Binder chemistry at an arginine-rich face of a glutathione S-transferase

How does a small protein hold a surface that is both greasy and strongly positive? The target is a glutathione S-transferase from Verrucomicrobiales, and the sequence shown may be one domain of it. At the site, Arg42, Arg43, Arg136, Arg140 and Arg144 lie among nonpolar Ile46, Val129, Val132 and Met133, with Trp40, Tyr54 and a glycine pair, Gly50 and Gly51, in nearby loops. A binder must answer the charge without giving up nonpolar contact.

Target sequence: MSTRTSLTLYDLPHSPYCLPIKRLLQAYEVPLEIVDVPNWDRRAVIEASGGAYYQVPMLVHDGKVICESTAESNDVARYVDKTFAGETLFPENLAGLHDILIAYLDDEVEGSTFRCTDVFYVPSIEDPVGRVMTLRHKERKFGRGCIDQWRASLADLRAGATKHFARFNAMLQHKTFLLGERPVYADFLLYGILTNYTWKGWNELPKEMSALTSWLECMRSWRA

The binder is a 64-residue minibinder whose helices 1 and 2 face this site.

Starting binder: MSKDYENMTLAEALEDIAEDYIEFIIENTRNKELRIAAFDLASALLRLALETDDDEKRRVRYDA

Predicted complex (target, then binder):
Amino acid sequence: MSTRTSLTLYDLPHSPYCLPIKRLLQAYEVPLEIVDVPNWDRRAVIEASGGAYYQVPMLVHDGKVICESTAESNDVARYVDKTFAGETLFPENLAGLHDILIAYLDDEVEGSTFRCTDVFYVPSIEDPVGRVMTLRHKERKFGRGCIDQWRASLADLRAGATKHFARFNAMLQHKTFLLGERPVYADFLLYGILTNYTWKGWNELPKEMSALTSWLECMRSWRA
Amino acid sequence: MSKDYENMTLAEALEDIAEDYIEFIIENTRNKELRIAAFDLASALLRLALETDDDEKRRVRYDA
Repeated sequence: MSTRTSLTLYDLPHSPYCLPIKRLLQAYEVPLEIVDVPNWDRRAVIEASGGAYYQVPMLVHDGKVICESTAESNDVARYVDKTFAGETLFPENLAGLHDILIAYLDDEVEGSTFRCTDVFYVPSIEDPVGRVMTLRHKERKFGRGCIDQWRASLADLRAGATKHFARFNAMLQHKTFLLGERPVYADFLLYGILTNYTWKGWNELPKEMSALTSWLECMRSWRA
Repeated sequence: MSKDYENMTLAEALEDIAEDYIEFIIENTRNKELRIAAFDLASALLRLALETDDDEKRRVRYDA
């Protein structure tokens, strides 16, 4: 078959950080092979990176490994922008504002939503080894019993996340995308966060947030 | 890494060992073979923890 170019994404399907990359590549109609990486088993990433990386997302493009140099580098998204999106996703004239928005999304918005999804995600893991390893990894980071604690306070956690959603709903009442008439990377990052939040119906966006809901539907099918 | 094993079942201790081992290897080397082996060994420890948990529940029933 064709051997001119190959692009592989090492992917955790519900990850709010993999979803933006996958959606971008789809929106630009980039042919893509996906390797599903279990959250508890990073051997495929370790193998493909020669040991240098173990996290997702990771791209391999014609043998070149593309991964984050720091936790917040956005090297993968910037590579996709330069290679496939004509440098439209990180506009220089908005860079300062866009960087602030990305940081808010990563720190505050995703920081409030992941607890609302993990209470459903962890029990959904069918492999008992994988389920326990994922649980203990979360507990190492957030404290023993954290999943049970988050489940018990789920209504409050959802209310906290909803305060962030309201801000985006207000922004989107007068704009097609977050920073204007064309999507930037922050649009894809928010898409990933909200697709993770609503994964398999685990959580719902408030029904009155019609601008945000319409924007999310647009992002699901947006094409360059 | 002194853990208070008096407050853990044997299965819980094995689970903690597996997670600690993964994190230790990831934090201390980028050697491909060692990183892959760490996940292989951790998987084996977790399977052992699952079997041990089953055995401990049967022993507790018999002793109660």

The structures are models, and whether a swap strengthens, weakens or preserves binding is likewise a computed judgment, not a measurement. Each step alters the parent, the best design so far.

1. Q: D16E + F39Y lengthens an acid on helix 1 and adds a hydroxyl to a ring on helix 2. What follows?
A: The pair is favored by the calculation and becomes the parent. Asp16 had a salt bridge with the target's Arg144, which Glu16 does not keep. Phe39 lay against Asp41, Arg42, Arg43 and Ile46; Tyr39 keeps these and adds Trp40. The wider aromatic contact may help, but the swaps are not separated.

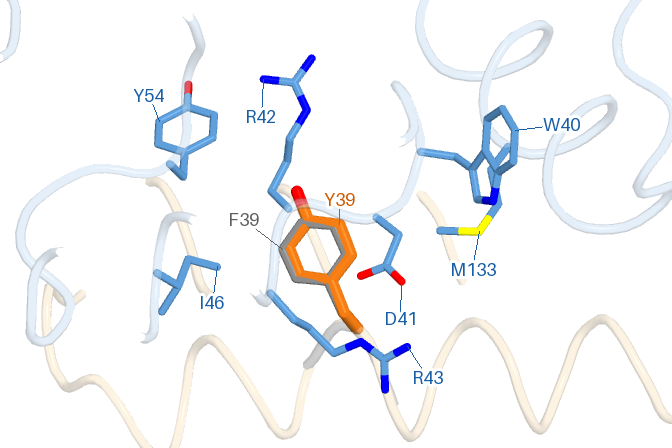
The F39Y swap near target residues Trp40, Asp41, Arg42, Arg43 and Ile46, with the old side chain gray, the new one orange and the target blue. These views use one predicted model apiece and draw its polar contacts as dashes; the text counts only contacts that most of the models share.

2. Q: E23R + I36R places an arginine on each helix. Does this face accept them?
A: Strongly disfavored by the calculation; the parent stays. Glu23 loses its hydrogen bond to His137, though Arg23 still touches Arg140. Ile36 had rested on Arg43, Ile46 and Glu47, while Arg36 keeps only a salt bridge with Glu47. Adding positive charge to an arginine-rich face is the likely problem, though the blame cannot be divided.

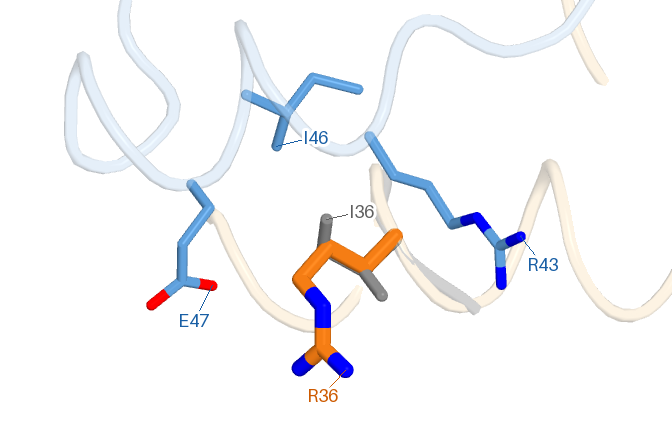
The I36R swap beside target residues Arg43, Ile46 and Glu47.

3. Q: D40E extends an acid on helix 2 by one carbon. Does the extra length matter?
A: The calculation is neutral, and the parent is unchanged. Asp40 forms a salt bridge with the target's Arg43; Glu40 keeps it and also lies against that arginine. The charge is the same, which probably explains the small effect.

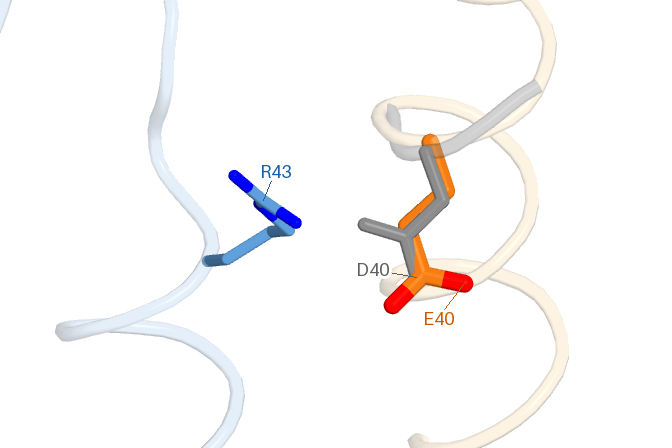
The D40E swap beside target residue Arg43.

4. Q: S43I replaces a small polar residue on helix 2 with a branched nonpolar one. Is that a good trade?
A: This swap is favored by the calculation and enters the parent. Ser43 merely grazed Val129, whereas Ile43 settles against Met133 and Asp41. Nearby, Glu23 exchanges its hydrogen bond to His137 for a salt bridge with Arg140. Since the swap was made alone, the gain belongs to it, plausibly through nonpolar contact with Met133.

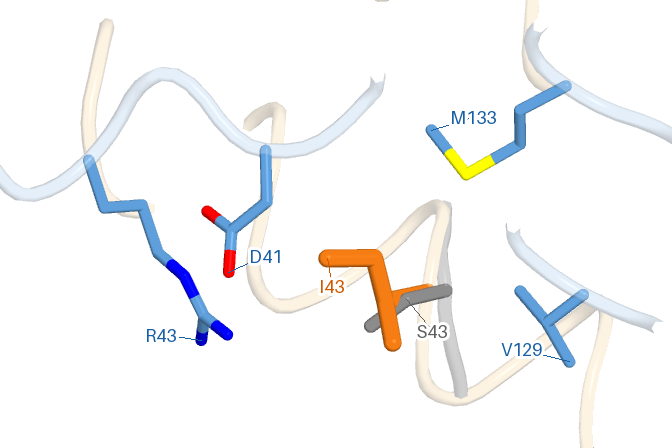
The S43I swap near target residues Asp41, Arg43, Val129 and Met133.

5. Q: I26G + Y39F strips a side chain from helix 1 and removes the hydroxyl at position 39. What does the interface lose?
A: A great deal, it seems, for the pair is strongly disfavored by the calculation and is dropped. Ile26 had covered the target's Tyr54, and Gly26 touches nothing. Phe39 loses Trp40 but keeps its other neighbors. Glu19 also loses its hydrogen bond to His137. The missing bulk at 26 is a reasonable suspect, not a proven one.

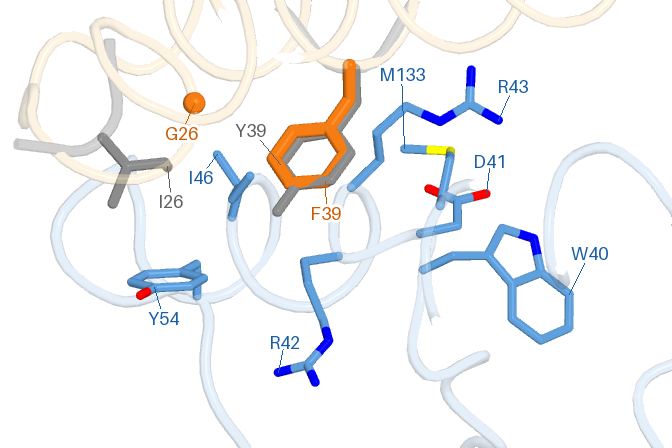
The Y39F and I26G swaps, with target residues including Trp40, Arg43, Ile46, Tyr54 and Met133.

6. Q: A64V enlarges the binder's last residue, in a loop. Can the chain end matter?
A: No real change is seen by the calculation, so the parent stands. Neither Ala64 nor Val64 makes a lasting contact with the target. Arg30 does gain contact with Ala52, without visible benefit. A residue this remote probably has little to offer.

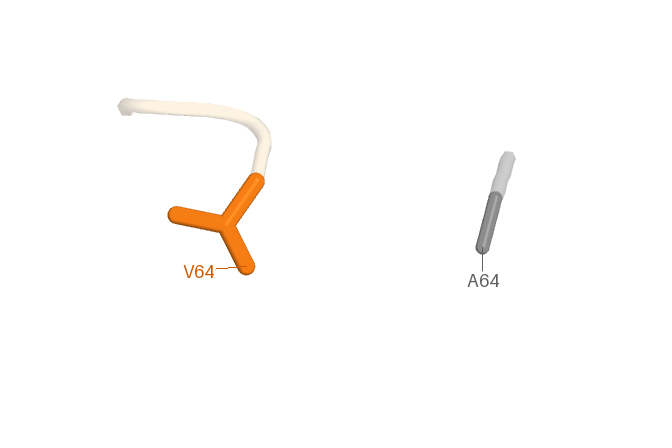
The A64V swap, with the old binder laid onto the new pose and no target residue close enough to be drawn.

7. Q: E15L + Y39F trades an acid on helix 1 for a nonpolar chain and again removes the hydroxyl at 39. Which way does it go?
A: Neither way: the calculation rates it level with the parent, which stays. Glu15 had a salt bridge with Arg136 and lay against Val132. Leu15 gives up the charge pairing but still touches both, and adds Met133. Phe39 keeps all of Tyr39's contacts, Trp40 included. Nonpolar contact may offset the lost charge at 15.

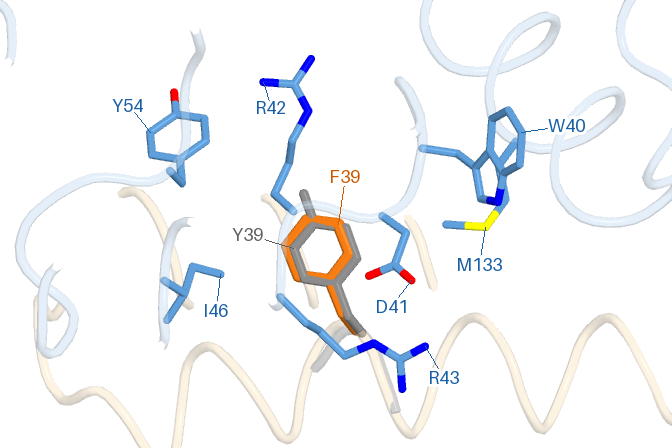
The Y39F swap near target residues Trp40, Asp41, Arg42, Arg43 and Ile46.

8. Q: E15R + I26Y reverses the charge at 15 and puts a ring at 26. How does helix 1 fare?
A: Badly; the pair is strongly disfavored by the calculation and goes no further. Arg15 still touches Val132 but now sits close to Arg136, like charge facing like. Tyr26 remains against Tyr54. Repulsion at 15 is the likelier cost, though the ring at 26 was never tested alone.

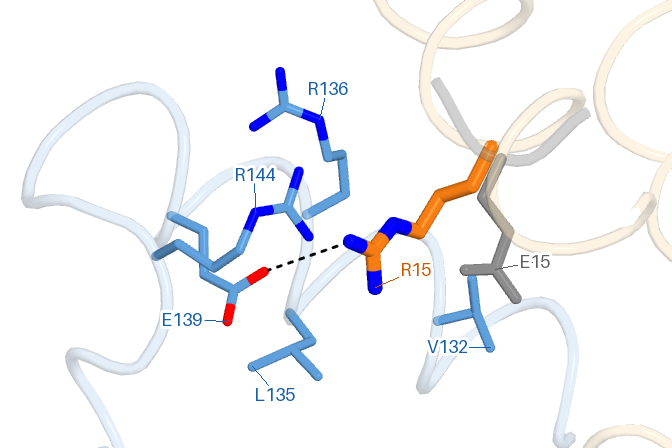
The E15R swap near target residues Val132, Arg136, Glu139 and Arg144.

9. Q: T9P + L50F changes a loop residue before helix 1 and puts a ring on helix 2. Is there room for it?
A: Apparently so, because the pair is favored by the calculation and becomes the parent. Leu50 lay against Pro128 and Val129; Phe50 keeps both and reaches Val132. Residue 9 touches no target residue before or after. Greater nonpolar contact at 50 may explain the gain, but a share for Pro9 cannot be excluded.

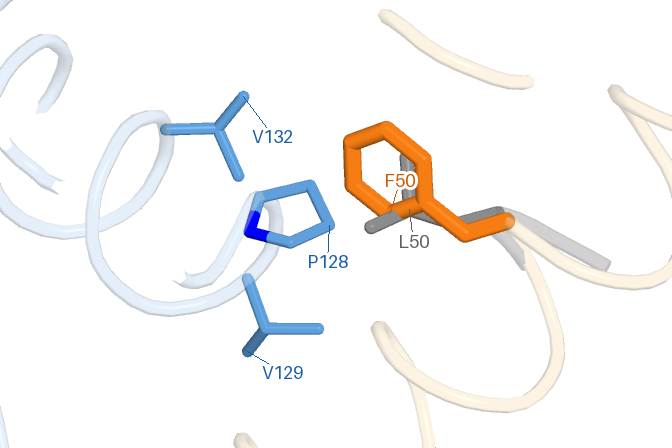
The L50F swap beside target residues Pro128, Val129 and Val132.

10. Q: E19F + D63R replaces an acid on helix 1 with a ring and reverses a charge near the end of helix 2. Can the ring stand in for the acid?
A: Not well: the pair is disfavored by the calculation, and the parent remains. Phe19 keeps contact with Arg136, His137 and Arg140 and adds Met133, but the hydrogen bond to His137 is gone. Glu15 also loses its salt bridge with Arg136. Losing a negative charge among positive residues is a likely cost. Arg63 only brushes Arg131.

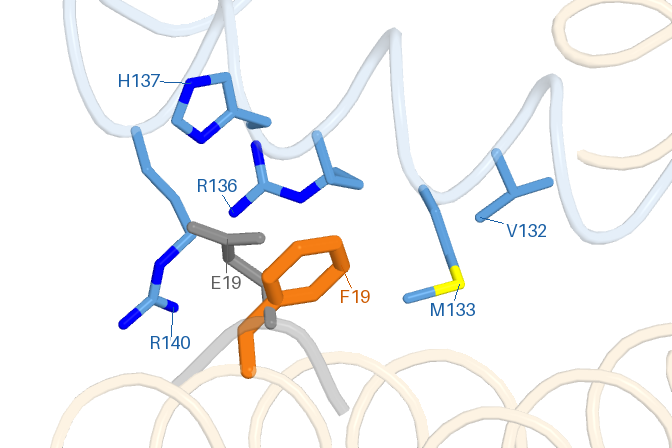
The E19F swap near target residues Val132, Met133, Arg136, His137 and Arg140.

11. Q: A42V + D63R adds bulk in helix 2 and repeats the charge reversal at 63. Does the bulk pay?
A: The calculation sees no clear difference, and the parent is kept. Ala42 scarcely met Met133, while Val42 rests firmly against it. Arg63 makes no lasting contact. The contacts do not explain why the added packing brings no gain.

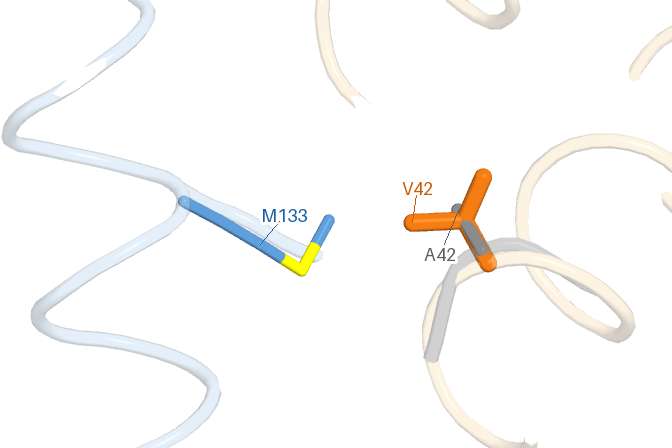
The A42V swap beside target residue Met133.

12. Q: I25V + D40E trims a nonpolar residue on helix 1 and lengthens the acid at 40 once more. Does either matter?
A: The pair leaves the calculation unmoved, and the parent holds. Residue 25 does not touch the target in either form. Glu40 now only skims Arg43, without Asp40's salt bridge. That pairing may therefore contribute little.

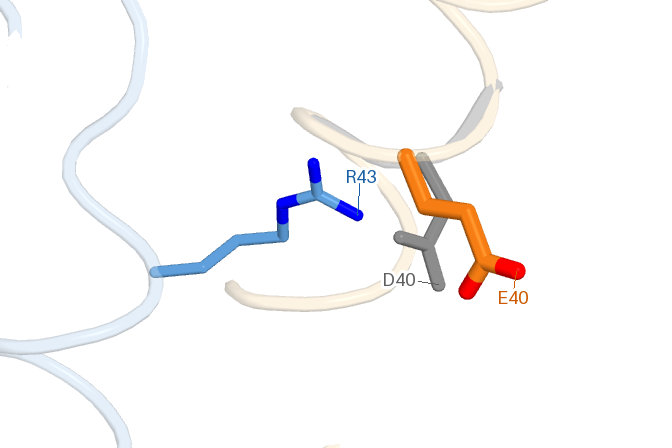
The D40E swap beside target residue Arg43.

13. Q: K32A cuts a long charged chain on helix 2 down to a methyl group. What is the charge worth?
A: Little, by this calculation, which finds the two about equal; the parent stays. Lys32 forms a salt bridge with Glu47 and lies along Gly50 and Gly51. Ala32 loses the salt bridge and only lightly meets the glycines. Pulling charges away from water has a cost, which may cancel much of the pairing's benefit.

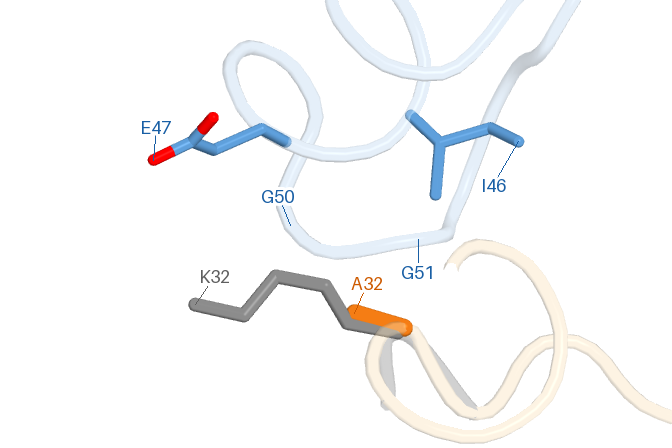
The K32A swap near target residues Ile46, Glu47, Gly50 and Gly51.

14. Q: I26L moves a branch point along the side chain at 26, this time alone. Does shape count here?
A: Not noticeably: the calculation is even, and the parent is retained. Both Ile26 and Leu26 lie against the target's Tyr54. They are equally nonpolar and similar in size, which probably accounts for the result.

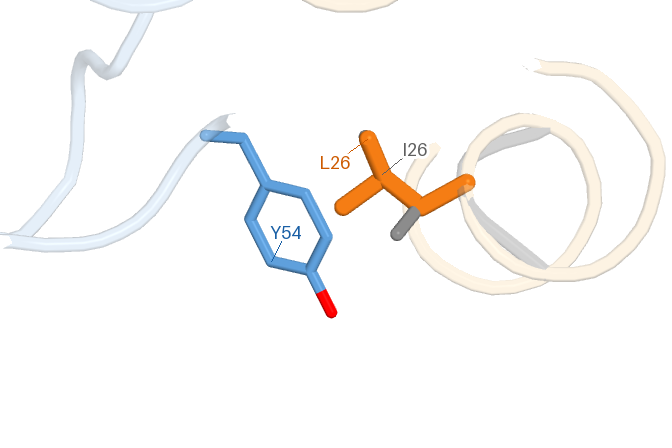
The I26L swap beside target residue Tyr54.

15. Q: R35Y exchanges a charged chain on helix 2 for an aromatic one. Can a ring do this job?
A: It cannot, as far as the model shows; the swap is strongly disfavored by the calculation, and the parent stands. The side chain of Arg35 hydrogen-bonds to the backbone of Gly51 and lies against Ile46. Tyr35 touches both residues but loses that bond, the likeliest cost.

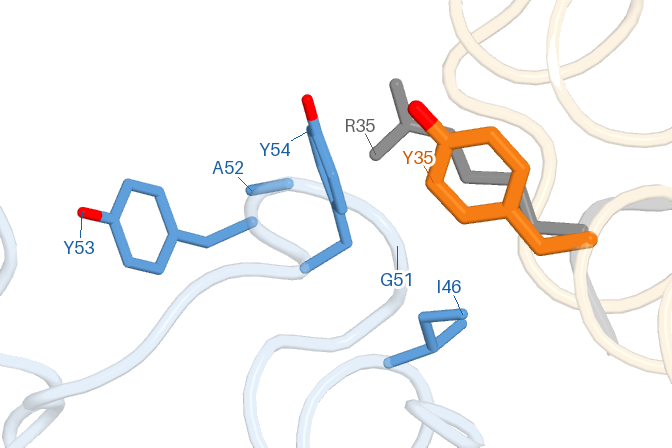
The R35Y swap near target residues Ile46, Gly51, Ala52, Tyr53 and Tyr54.

The overall best is the parent from step 9, carrying D16E, F39Y, S43I, T9P and L50F. It is strongly favored over the start by the calculation.

Final binder: MSKDYENMPLAEALEEIAEDYIEFIIENTRNKELRIAAYDLAIALLRLAFETDDDEKRRVRYDA

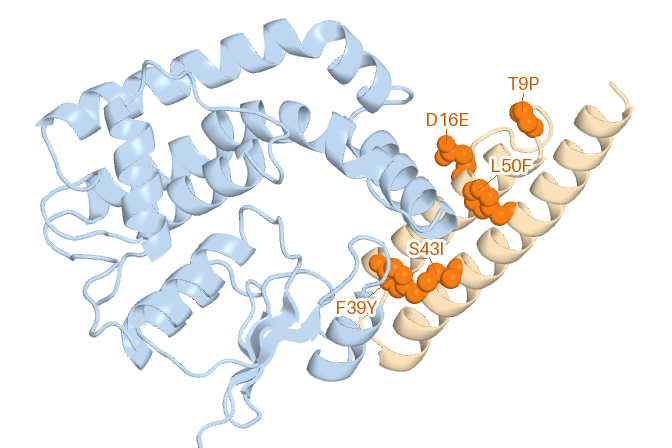
The whole final complex, with the target pale blue, the binder pale orange and the side chains that differ from the start shown as orange spheres.

What does this target want? The predictions favor nonpolar side chains on helix 2 facing Val129, Val132 and Met133: isoleucine at 43, with good evidence, and phenylalanine at 50, tested only alongside T9P. At 39 an aromatic ring suits the patch from Trp40 to Ile46, but tyrosine's edge over phenylalanine is unproven. At 26, isoleucine and leucine serve equally against Tyr54; glycine and tyrosine appear only in poor pairs.

Arginine at 35 is worth keeping for its predicted bond to Gly51. Glutamate at 19 looks valuable beside Arg136, His137 and Arg140, though its replacement was not tested alone. Position 15 seems to tolerate glutamate or leucine, while arginine there is suspect. Positions 32 and 40 are forgiving. Above all, the predictions advise against adding positive charge opposite the target's arginines, and against assuming that every new contact or salt bridge improves binding.